The target is a STAS/SEC14 domain-containing protein from an unclassified Winogradskyella.

Target sequence: MTDSLHLYFCDITIFKNYFIVVMKEGTDITVGHSDVLFDISKTYFGGKQFVYISNRINSYSVNPNVYKKINEIENLAGFAVVSYGFKTSGNVKIEQLYFDKPIEVFDNINDAKEWAKSVVKNLT

Starting nanobody, numbered sequentially along its chain: QVQLVESGGGLVRTGGSLRLSCAASGSINRHSAFKWYRQAPGLQREWIATIISKNVPSYASSVEGRFTGSRENEETVYLYLNNLEPEDTAVYYCEVRDYRDDERYWGQGTQVTVSS

In silico complex, binder last:
């Protein structure tokens, strides 16, 4: 099932095996927001494996406990970060502390989408 | 199977308000997506809102700020229509879906008529 959601803190585009999250500019992301993302994952994927793609177009802050909560999603197969400009790799070192699942950094959304499809295919 | 019954439509003046209800029967979980659509005479059915849980509403730009969706429980959602205008006149439909949905079912809808 595919869809698009326009929430007060982010925009989400949902595909068969992954969703792409664009956080809104200046947002402070907390555990309550991760609960919303969990509800969305259950609605669109149920127990099926999926990839979370973080498309970092905007500047925002994330409480590190959010990554712990996202990692607790049993059917999360991987986490992709799409970062733009000079600083394409450094931000995922913190995220890596909280994930026991594949995590990768990309400089464009298309490479992240292809990686997501590959990660899910290797699990089925 | 899931059956859907929309209600709460009626005739209101411009600037008025209505509350639409969508009641589902059958096996529905809290993670199902309820979607609201409307169809004016001679036009295509238009998506207007998606409601997944109490905290996950999404709206079309044409109704954002005026319409509010809420989920009362697993089987019932509301759509609050505020500051209604004549162009909001339509039959309003709901749909319920989850990740397993292969078919779509529509109820009879509920008519909203906004007079000048």
């Amino acid at each position: 099932m595919t869809d698009s959601l326009h929430l007060y803190f982010c925009d989400i585009t949902i595909f068969k095996n992954y969703f792409i999250v664009v956080m809104k500019e200046g947002t402070d992301i907390t555990v309550g927001h991760s609960d919303v993302l969990f509800d969305i994952s259950k609605t669109y994927f149920g127990g099926k494996q999926f990839v979370y793609i973080s498309n970092r177009i905007n500047s925002y802050s994330v409480n590190p406990n959010v990554y712990k909560k996202i990692n607790e999603i049993e059917n999360l197969a991987g986490f992709a970060v799409v970062s733009y400009g000079f600083k394409t790799s450094g931000n995922v070192k913190i995220e890596q502390l909280y994930f026991d699942k594949p995590i990768e950094v990309f400089d464009n959304i298309n490479d992240a989408k292809e990686w997501a499809k590959s990660v899910v295919k290797n699990l089925t | 199977q899931v059956q859907l019954v929309e209600s709460g439509g009626g005739l209101v003046r411009t600037g008025g308000s209505l509350r639409l209800s969508c009641a589902a029967s059958g096996s529905i979980n809290r993670h199902s997506a309820f979607k609201w659509y409307r169809q004016a005479p001679g036009l295509q059915r238009e998506w207007i809102a998606t409601i997944i849980s109490k905290n996950v509403p999404s709206y079309a730009s044409s109704v954002e700020g005026r319409f509010t969706g809420s989920r009362e429980n697993e089987e019932t959602v509301y759509l609050y229509l505020n500051n209604l205008e004549p162009e909001d006149t339509a039959v309003y439909y709901c749909e319920v879906r989850d990740y397993r949905d292969d078919e779509r079912y529509w109820g009879q809808g509920t008519q909203v008529t906004v007079s000048s």

Every structure and every change in binding here comes from a computer's assessment of predicted interfaces, not from measurement.

## Variant 1

We begin with His31Arg in CDR1. The histidine rests against the target's helical Lys42 and Thr43, hydrogen-bonding to the latter through its backbone.

Predicted binding is stronger, making this the incumbent. Arginine hydrogen-bonds to the backbone of target Thr43 and Tyr44 and reaches Gly46. Its long, positive side chain probably suits the carbonyls exposed where the helix ends.

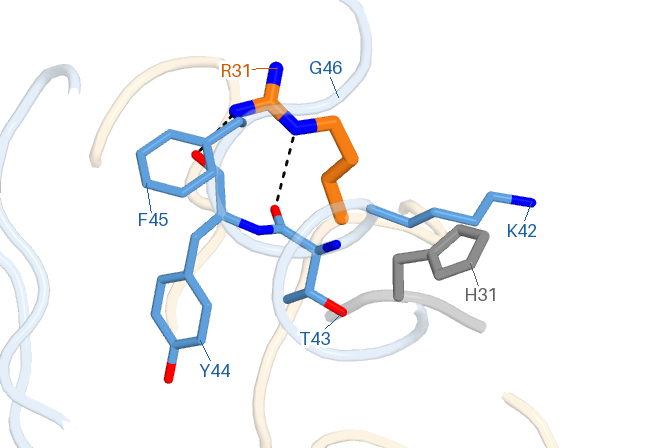
His31Arg near target Thr43, Tyr44 and Gly46, with the old side chain gray, the new one orange and target residues blue. The close-ups each come from a single predicted structure, whose polar contacts are dashed; the description keeps to bonds found in a majority of the models.

## Variant 2

Next come Arg31Ser, Asn55Gln and Arg97Leu. Binder Arg31 holds the helix end, Asn55 in CDR2 grazes target Val36 and Asp39, and Arg97 in CDR3 bonds to the target's Thr2 backbone.

The trio is predicted to be severely damaging, and the model cannot place the binder reliably. Lost hydrogen bonds may contribute, but no mutation can be singled out.

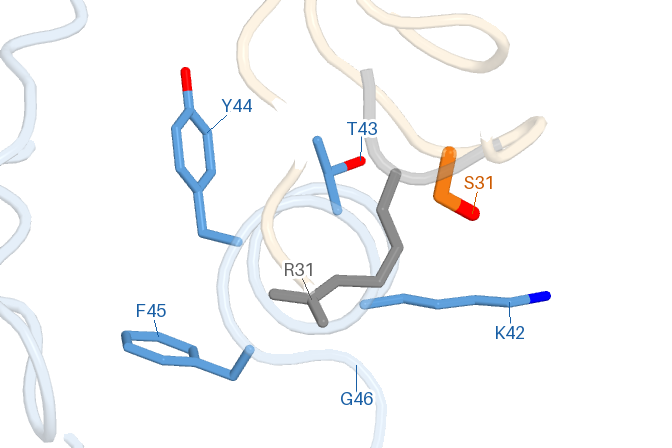
Arg31Ser beside target Lys42 through Gly46.

## Variant 3

Now we combine Asn55Ile, Arg97Thr and Tyr99Trp. Binder Asn55 skims the helix and Arg97 holds target Thr2, while Tyr99 in CDR3 lies against target Thr2, Thr43 and Tyr44 and hydrogen-bonds to Asp3.

By the score, this is far inferior, with no dependable binding geometry. Tryptophan may be too bulky there, though it is only one suspect.

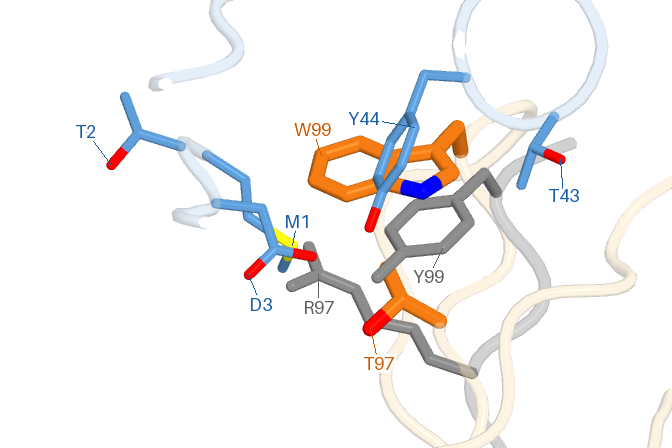
Tyr99Trp and Arg97Thr near target Thr2, Asp3 and Tyr44.

## Variant 4

Consider Ser53Tyr, Val56Asp and Tyr99Gly. In CDR2, Ser53 hydrogen-bonds to target Asp39 and Val56 covers target Val36 and Ile40. Binder Tyr99 bridges the target's N-terminus and helix.

Predicted binding is much weaker, and the arrangement is uncertain. Putting a charge against a hydrophobic patch and removing an aromatic ring could both be costly.

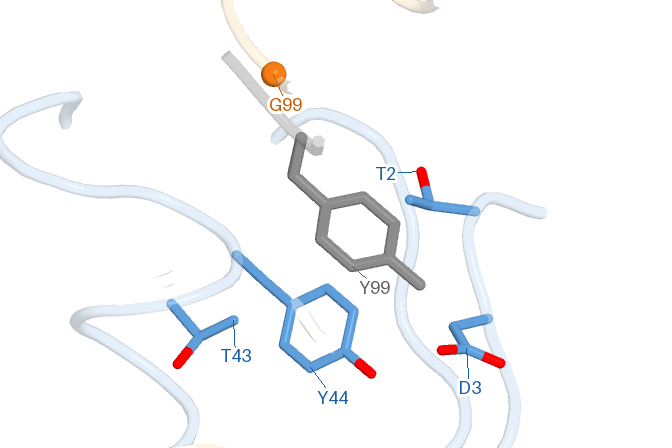
Tyr99Gly overlaid on the incumbent's pose, near target Asp3, Thr43 and Tyr44.

## Variant 5

Ile52Leu, Val56Met and Pro57His all fall in CDR2. Ile52 touches target Ile40 and Thr43, Val56 touches Val36 and Ile40, and Pro57 brushes His6 and Leu7 on a target strand.

The set is expected to reduce affinity sharply, and no convincing complex emerges. Positions 52 and 56 stay hydrophobic, so shape may matter, or the histidine may be responsible.

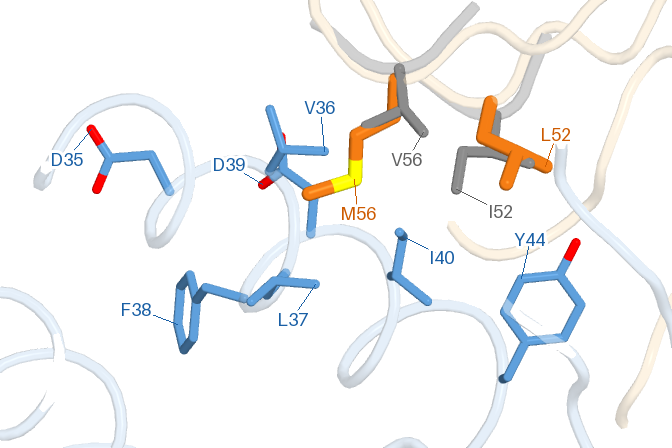
Val56Met and Ile52Leu overlaid on the incumbent's pose, near target Val36, Asp39 and Ile40.

## Variant 6

Here we have Arg30Ile, Arg31Ser and Ile52Leu. In CDR1, Arg30 lightly contacts target Lys42 and Thr43, and Arg31 bonds to the helix end. Binder Ile52 leans on the same helix.

This is far inferior by the score, without a trustworthy placement. Arg31Ser and Ile52Leu have each appeared in a damaging set before, but neither has been isolated.

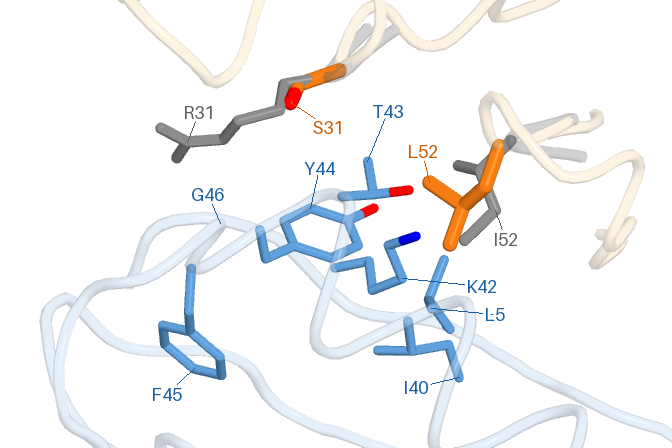
Arg31Ser and Ile52Leu overlaid on the incumbent's pose, near target Ile40, Thr43 and Tyr44.

## Variant 7

Take Ala33Val, in CDR1, where the alanine has no consistent contact with the target.

Predicted binding is much weaker. Valine reaches target Tyr44, but binder Arg31 loses its Thr43 hydrogen bond and Gly46 contact, and binder Trp47 leaves target His6. The branched side chain may nudge the partners out of register.

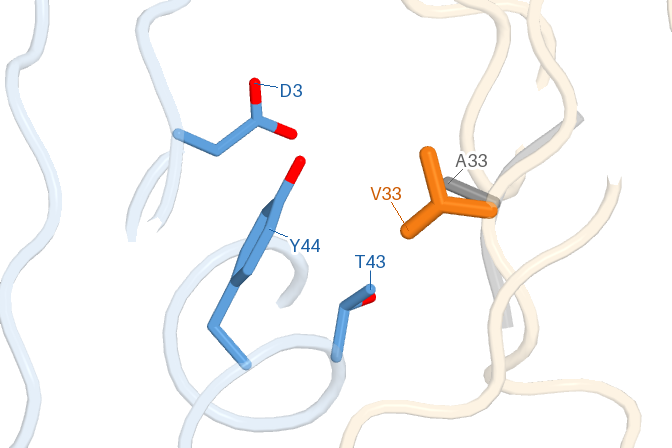
Ala33Val near target Asp3, Thr43 and Tyr44.

## Variant 8

We turn to Arg31Gln, Asn55Arg and Ser58Asp. Binder Arg31 holds the helix end and Asn55 skims target Val36 and Asp39. Ser58, in CDR2, touches target Leu5 and bonds to the His6 backbone.

The combination is predicted to be highly damaging. The binder's position is unresolved, leaving no contacts to explain why.

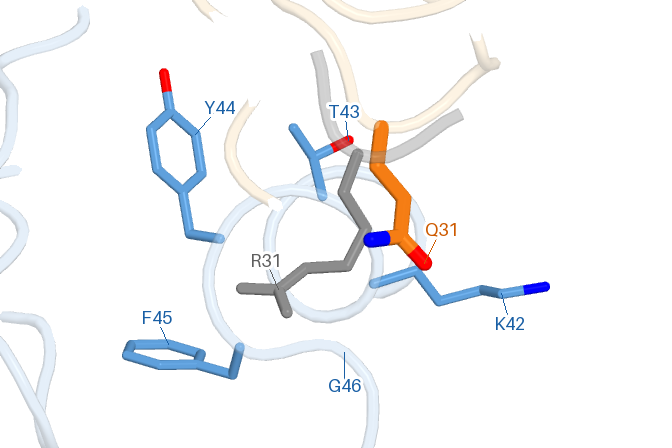
Arg31Gln overlaid on the incumbent's pose, near target Lys42 through Gly46.

## Variant 9

The mutations are Ile52Phe, Ser53Ile and Tyr99Gly. Binder Ile52 meets target Ile40 and Thr43, Ser53 bonds to Asp39, and Tyr99 spans Asp3 and Tyr44.

Expected affinity falls steeply, and no reliable complex forms in the model. Phenylalanine may crowd the helix, while isoleucine and glycine cannot supply the hydroxyl bonds they replace.

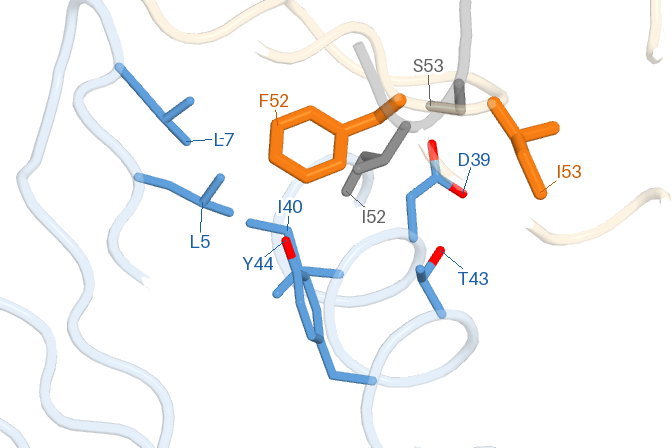
Ile52Phe and Ser53Ile overlaid on the incumbent's pose, near target Asp39, Ile40 and Thr43.

## Variant 10

Thr50Tyr, Pro57Arg and Ser58Asp alter the part of CDR2 facing the target strand. Thr50 and Ser58 touch target Leu5, Ser58 bonds to His6, and Pro57 grazes His6 and Leu7.

The score rates this far inferior, and the docking is doubtful. Tyrosine or arginine could be too large for this edge.

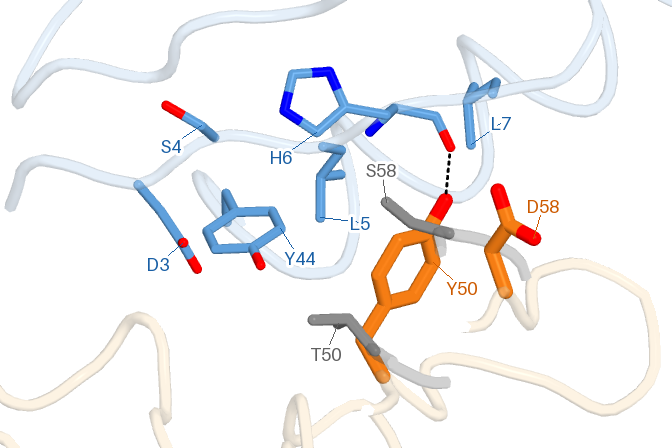
Thr50Tyr and Ser58Asp near target Leu5, His6 and Leu7.

## Variant 11

With Lys35Arg, we change the binder's salt-bridge partner for target Asp3.

Predicted binding is weaker. The bridge survives and binder Arg30 gains another with target Asp39, while binder Ile52 trades target Ile40 for Leu5. These contacts do not clearly explain the decline.

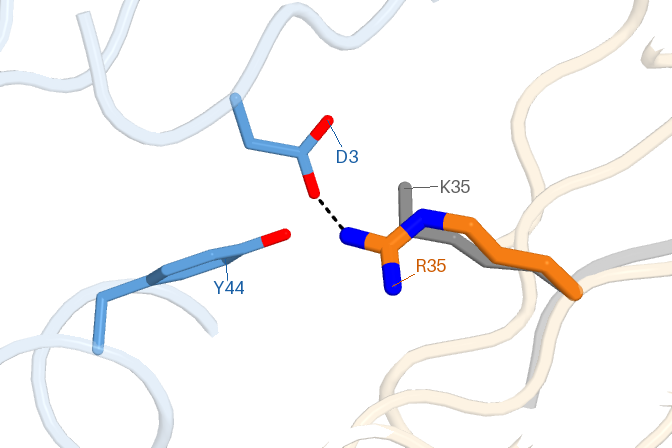
Lys35Arg near target Asp3 and Tyr44.

## Variant 12

Now take Arg31Gln, Pro57Ala and Ser58Asp. Binder Arg31 bonds to the helix end, Pro57 brushes target His6 and Leu7, and Ser58 holds Leu5 and the His6 backbone.

This set is predicted to be advantageous and becomes the incumbent. Gln31 retains only target Gly46 and Ala57 grazes Leu7. Asp58 keeps serine's contacts and also nestles against His6, while binder Ile52 shifts from Ile40 to Leu5.

A closer fit along the strand may explain the gain. Variant 8 shares two of these mutations, so its trouble probably lies in Asn55Arg or in keeping Pro57.

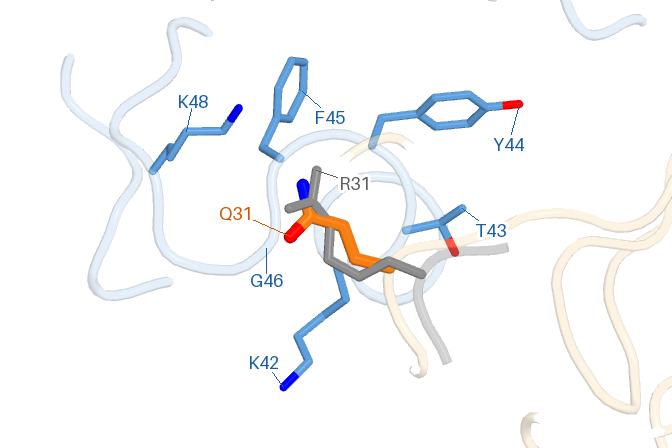
Arg31Gln near target Thr43, Tyr44 and Gly46.

## Variant 13

We revisit Ala33Val on this incumbent, where the alanine just reaches target Thr43.

The variant is inferior by the score. Valine again meets target Tyr44, and binder Tyr99 loses Thr43. In both backgrounds, extra bulk here seems to displace other contacts.

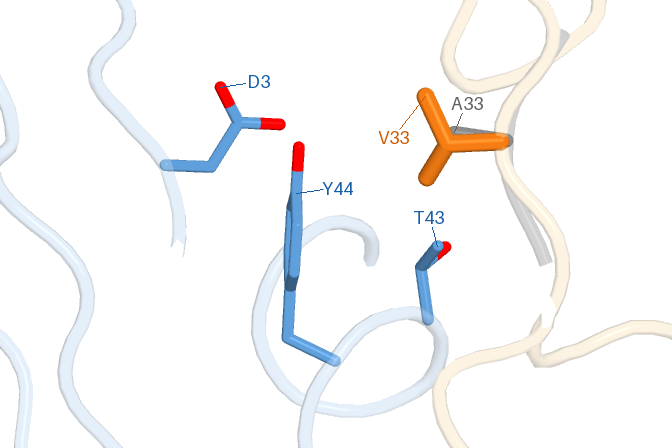
Ala33Val near target Thr43 and Tyr44.

## Variant 14

Next are Arg30Asp, Thr50Ala and Tyr99Arg. Binder Arg30 now hydrogen-bonds to target Thr43 and the Asp39 backbone, Thr50 touches Leu5, and Tyr99 contacts Thr2, Asp3, Thr43 and Tyr44.

Predicted binding is far weaker, with no credible arrangement. Losing nonpolar contact at both the strand and the helix is one possible cause.

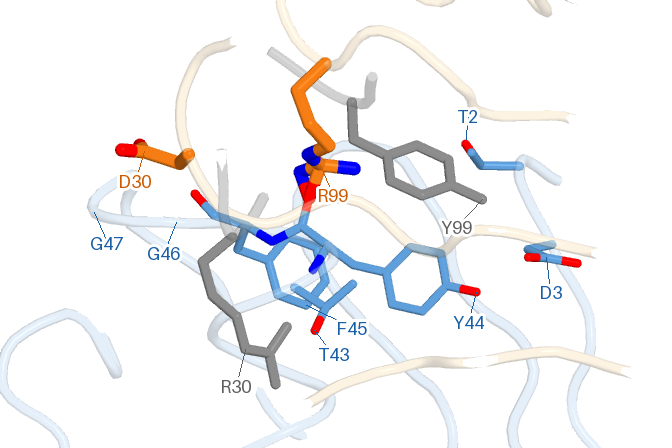
Tyr99Arg and Arg30Asp near target Asp3, Thr43 and Tyr44.

## Variant 15

Consider Arg30Asp, Gln31Arg and Tyr99Phe. Binder Arg30 bonds to target Asp39 and Thr43, Gln31 touches Gly46, and Tyr99 bonds to Asp3 while resting against Thr2 and the helix.

The set is predicted to be tolerated, scoring about level, and the incumbent stays. Asp30 only grazes Thr43, and Phe99 keeps Thr43 and Tyr44 but loses Thr2 and Asp3. Arg31 bonds to the backbone of target Lys42, Thr43 and Tyr44, perhaps offsetting those losses.

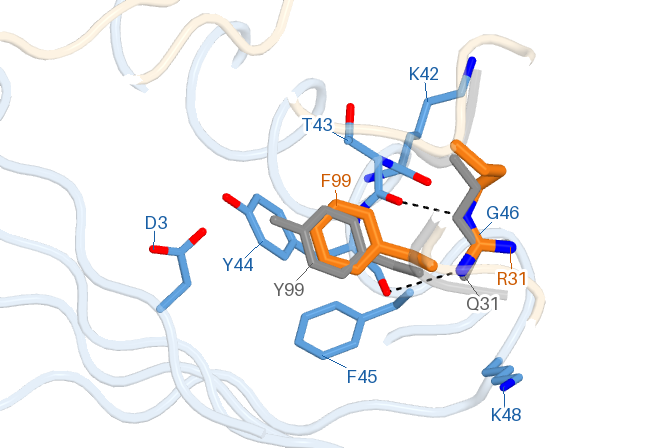
Gln31Arg and Tyr99Phe near target Asp3 and Lys42 through Gly46.

## Variant 16

Here Gln31Arg joins Arg97Ser and Arg100Glu. Binder Gln31 touches target Gly46, Arg97 bonds to the Thr2 backbone, and Arg100 in CDR3 has no lasting contact.

Together they are expected to enhance affinity, giving a new incumbent. Glu100 forms a salt bridge with target Lys48 and a backbone hydrogen bond to Lys16, while Ser97 grazes Met1. Arg31 bonds to the Lys16 and Tyr44 backbones and lies against Tyr44, Phe45 and Lys48, despite Lys16's nearby positive charge.

Binder Ser32 and Ala33 engage the helix as Arg30 lets go. A less positive CDR3 plausibly suits the two lysines, though no mutation is isolated.

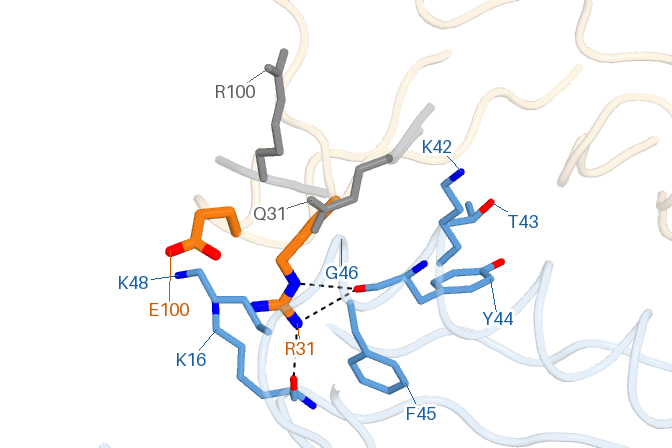
Gln31Arg and Arg100Glu near target Lys16, Tyr44 and Lys48.

## Variant 17

Asp102Asn changes a CDR3 residue that touches target Met1, bonds to its backbone and forms a salt bridge with Lys16.

Predicted binding is essentially unchanged, so the incumbent stays. Asparagine keeps the Met1 contacts but loses the bridge, and binder Tyr99 and Glu100 lose their bonds to Lys16. That lysine seems to contribute little overall.

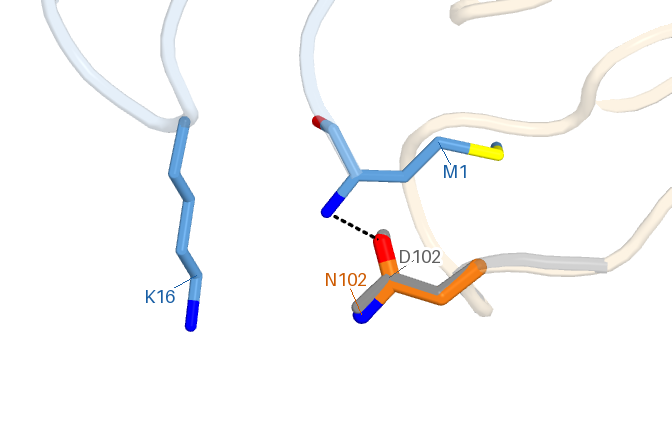
Asp102Asn near target Met1 and Lys16.

## What this target wants

The best design is variant 16, carrying His31Arg, Pro57Ala, Ser58Asp, Arg97Ser and Arg100Glu. Its modelled interface is confident, and its predicted binding is far stronger than the start's.

Final sequence: QVQLVESGGGLVRTGGSLRLSCAASGSINRRSAFKWYRQAPGLQREWIATIISKNVADYASSVEGRFTGSRENEETVYLYLNNLEPEDTAVYYCEVSDYEDDERYWGQGTQVTVSS

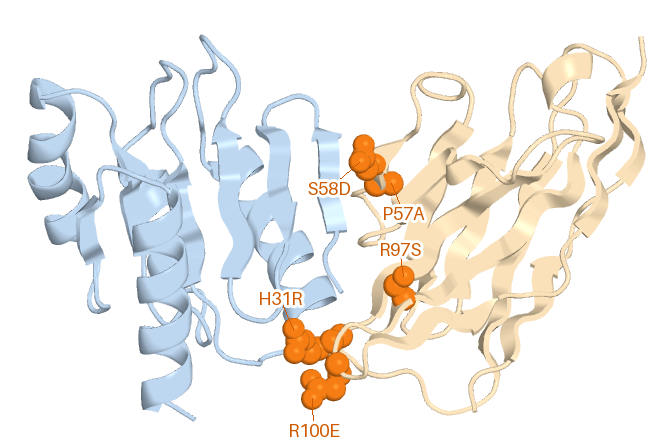
The final complex, with the target pale blue, the binder pale orange and side chains differing from the start as orange spheres.

The predictions favor a binder that grips the target's helix and N-terminal strand together. Along the helix, they favor arginine at binder position 31 for backbone hydrogen bonds, although glutamine can serve, and a small alanine at 33. Hydrophobic Ile52 and Val56 cover the helix face, Ser53 bonds to target Asp39, and an aromatic ring at 99 meets target Tyr44.

Along the strand, the favored design pairs binder Lys35 with target Asp3, and sets Thr50 and Asp58 against target Leu5 to Leu7, with a small Ala57 alongside. In CDR3, it combines Ser97 with an acidic residue at 100 facing target Lys48. The charge at 102 appears optional.

The clearest things to avoid are valine at 33 and arginine at 35. Replacing binder residues 50, 52, 53, 55 or 56, or removing the ring at 99, always accompanies large predicted losses, but only in combinations, so those warnings are less certain.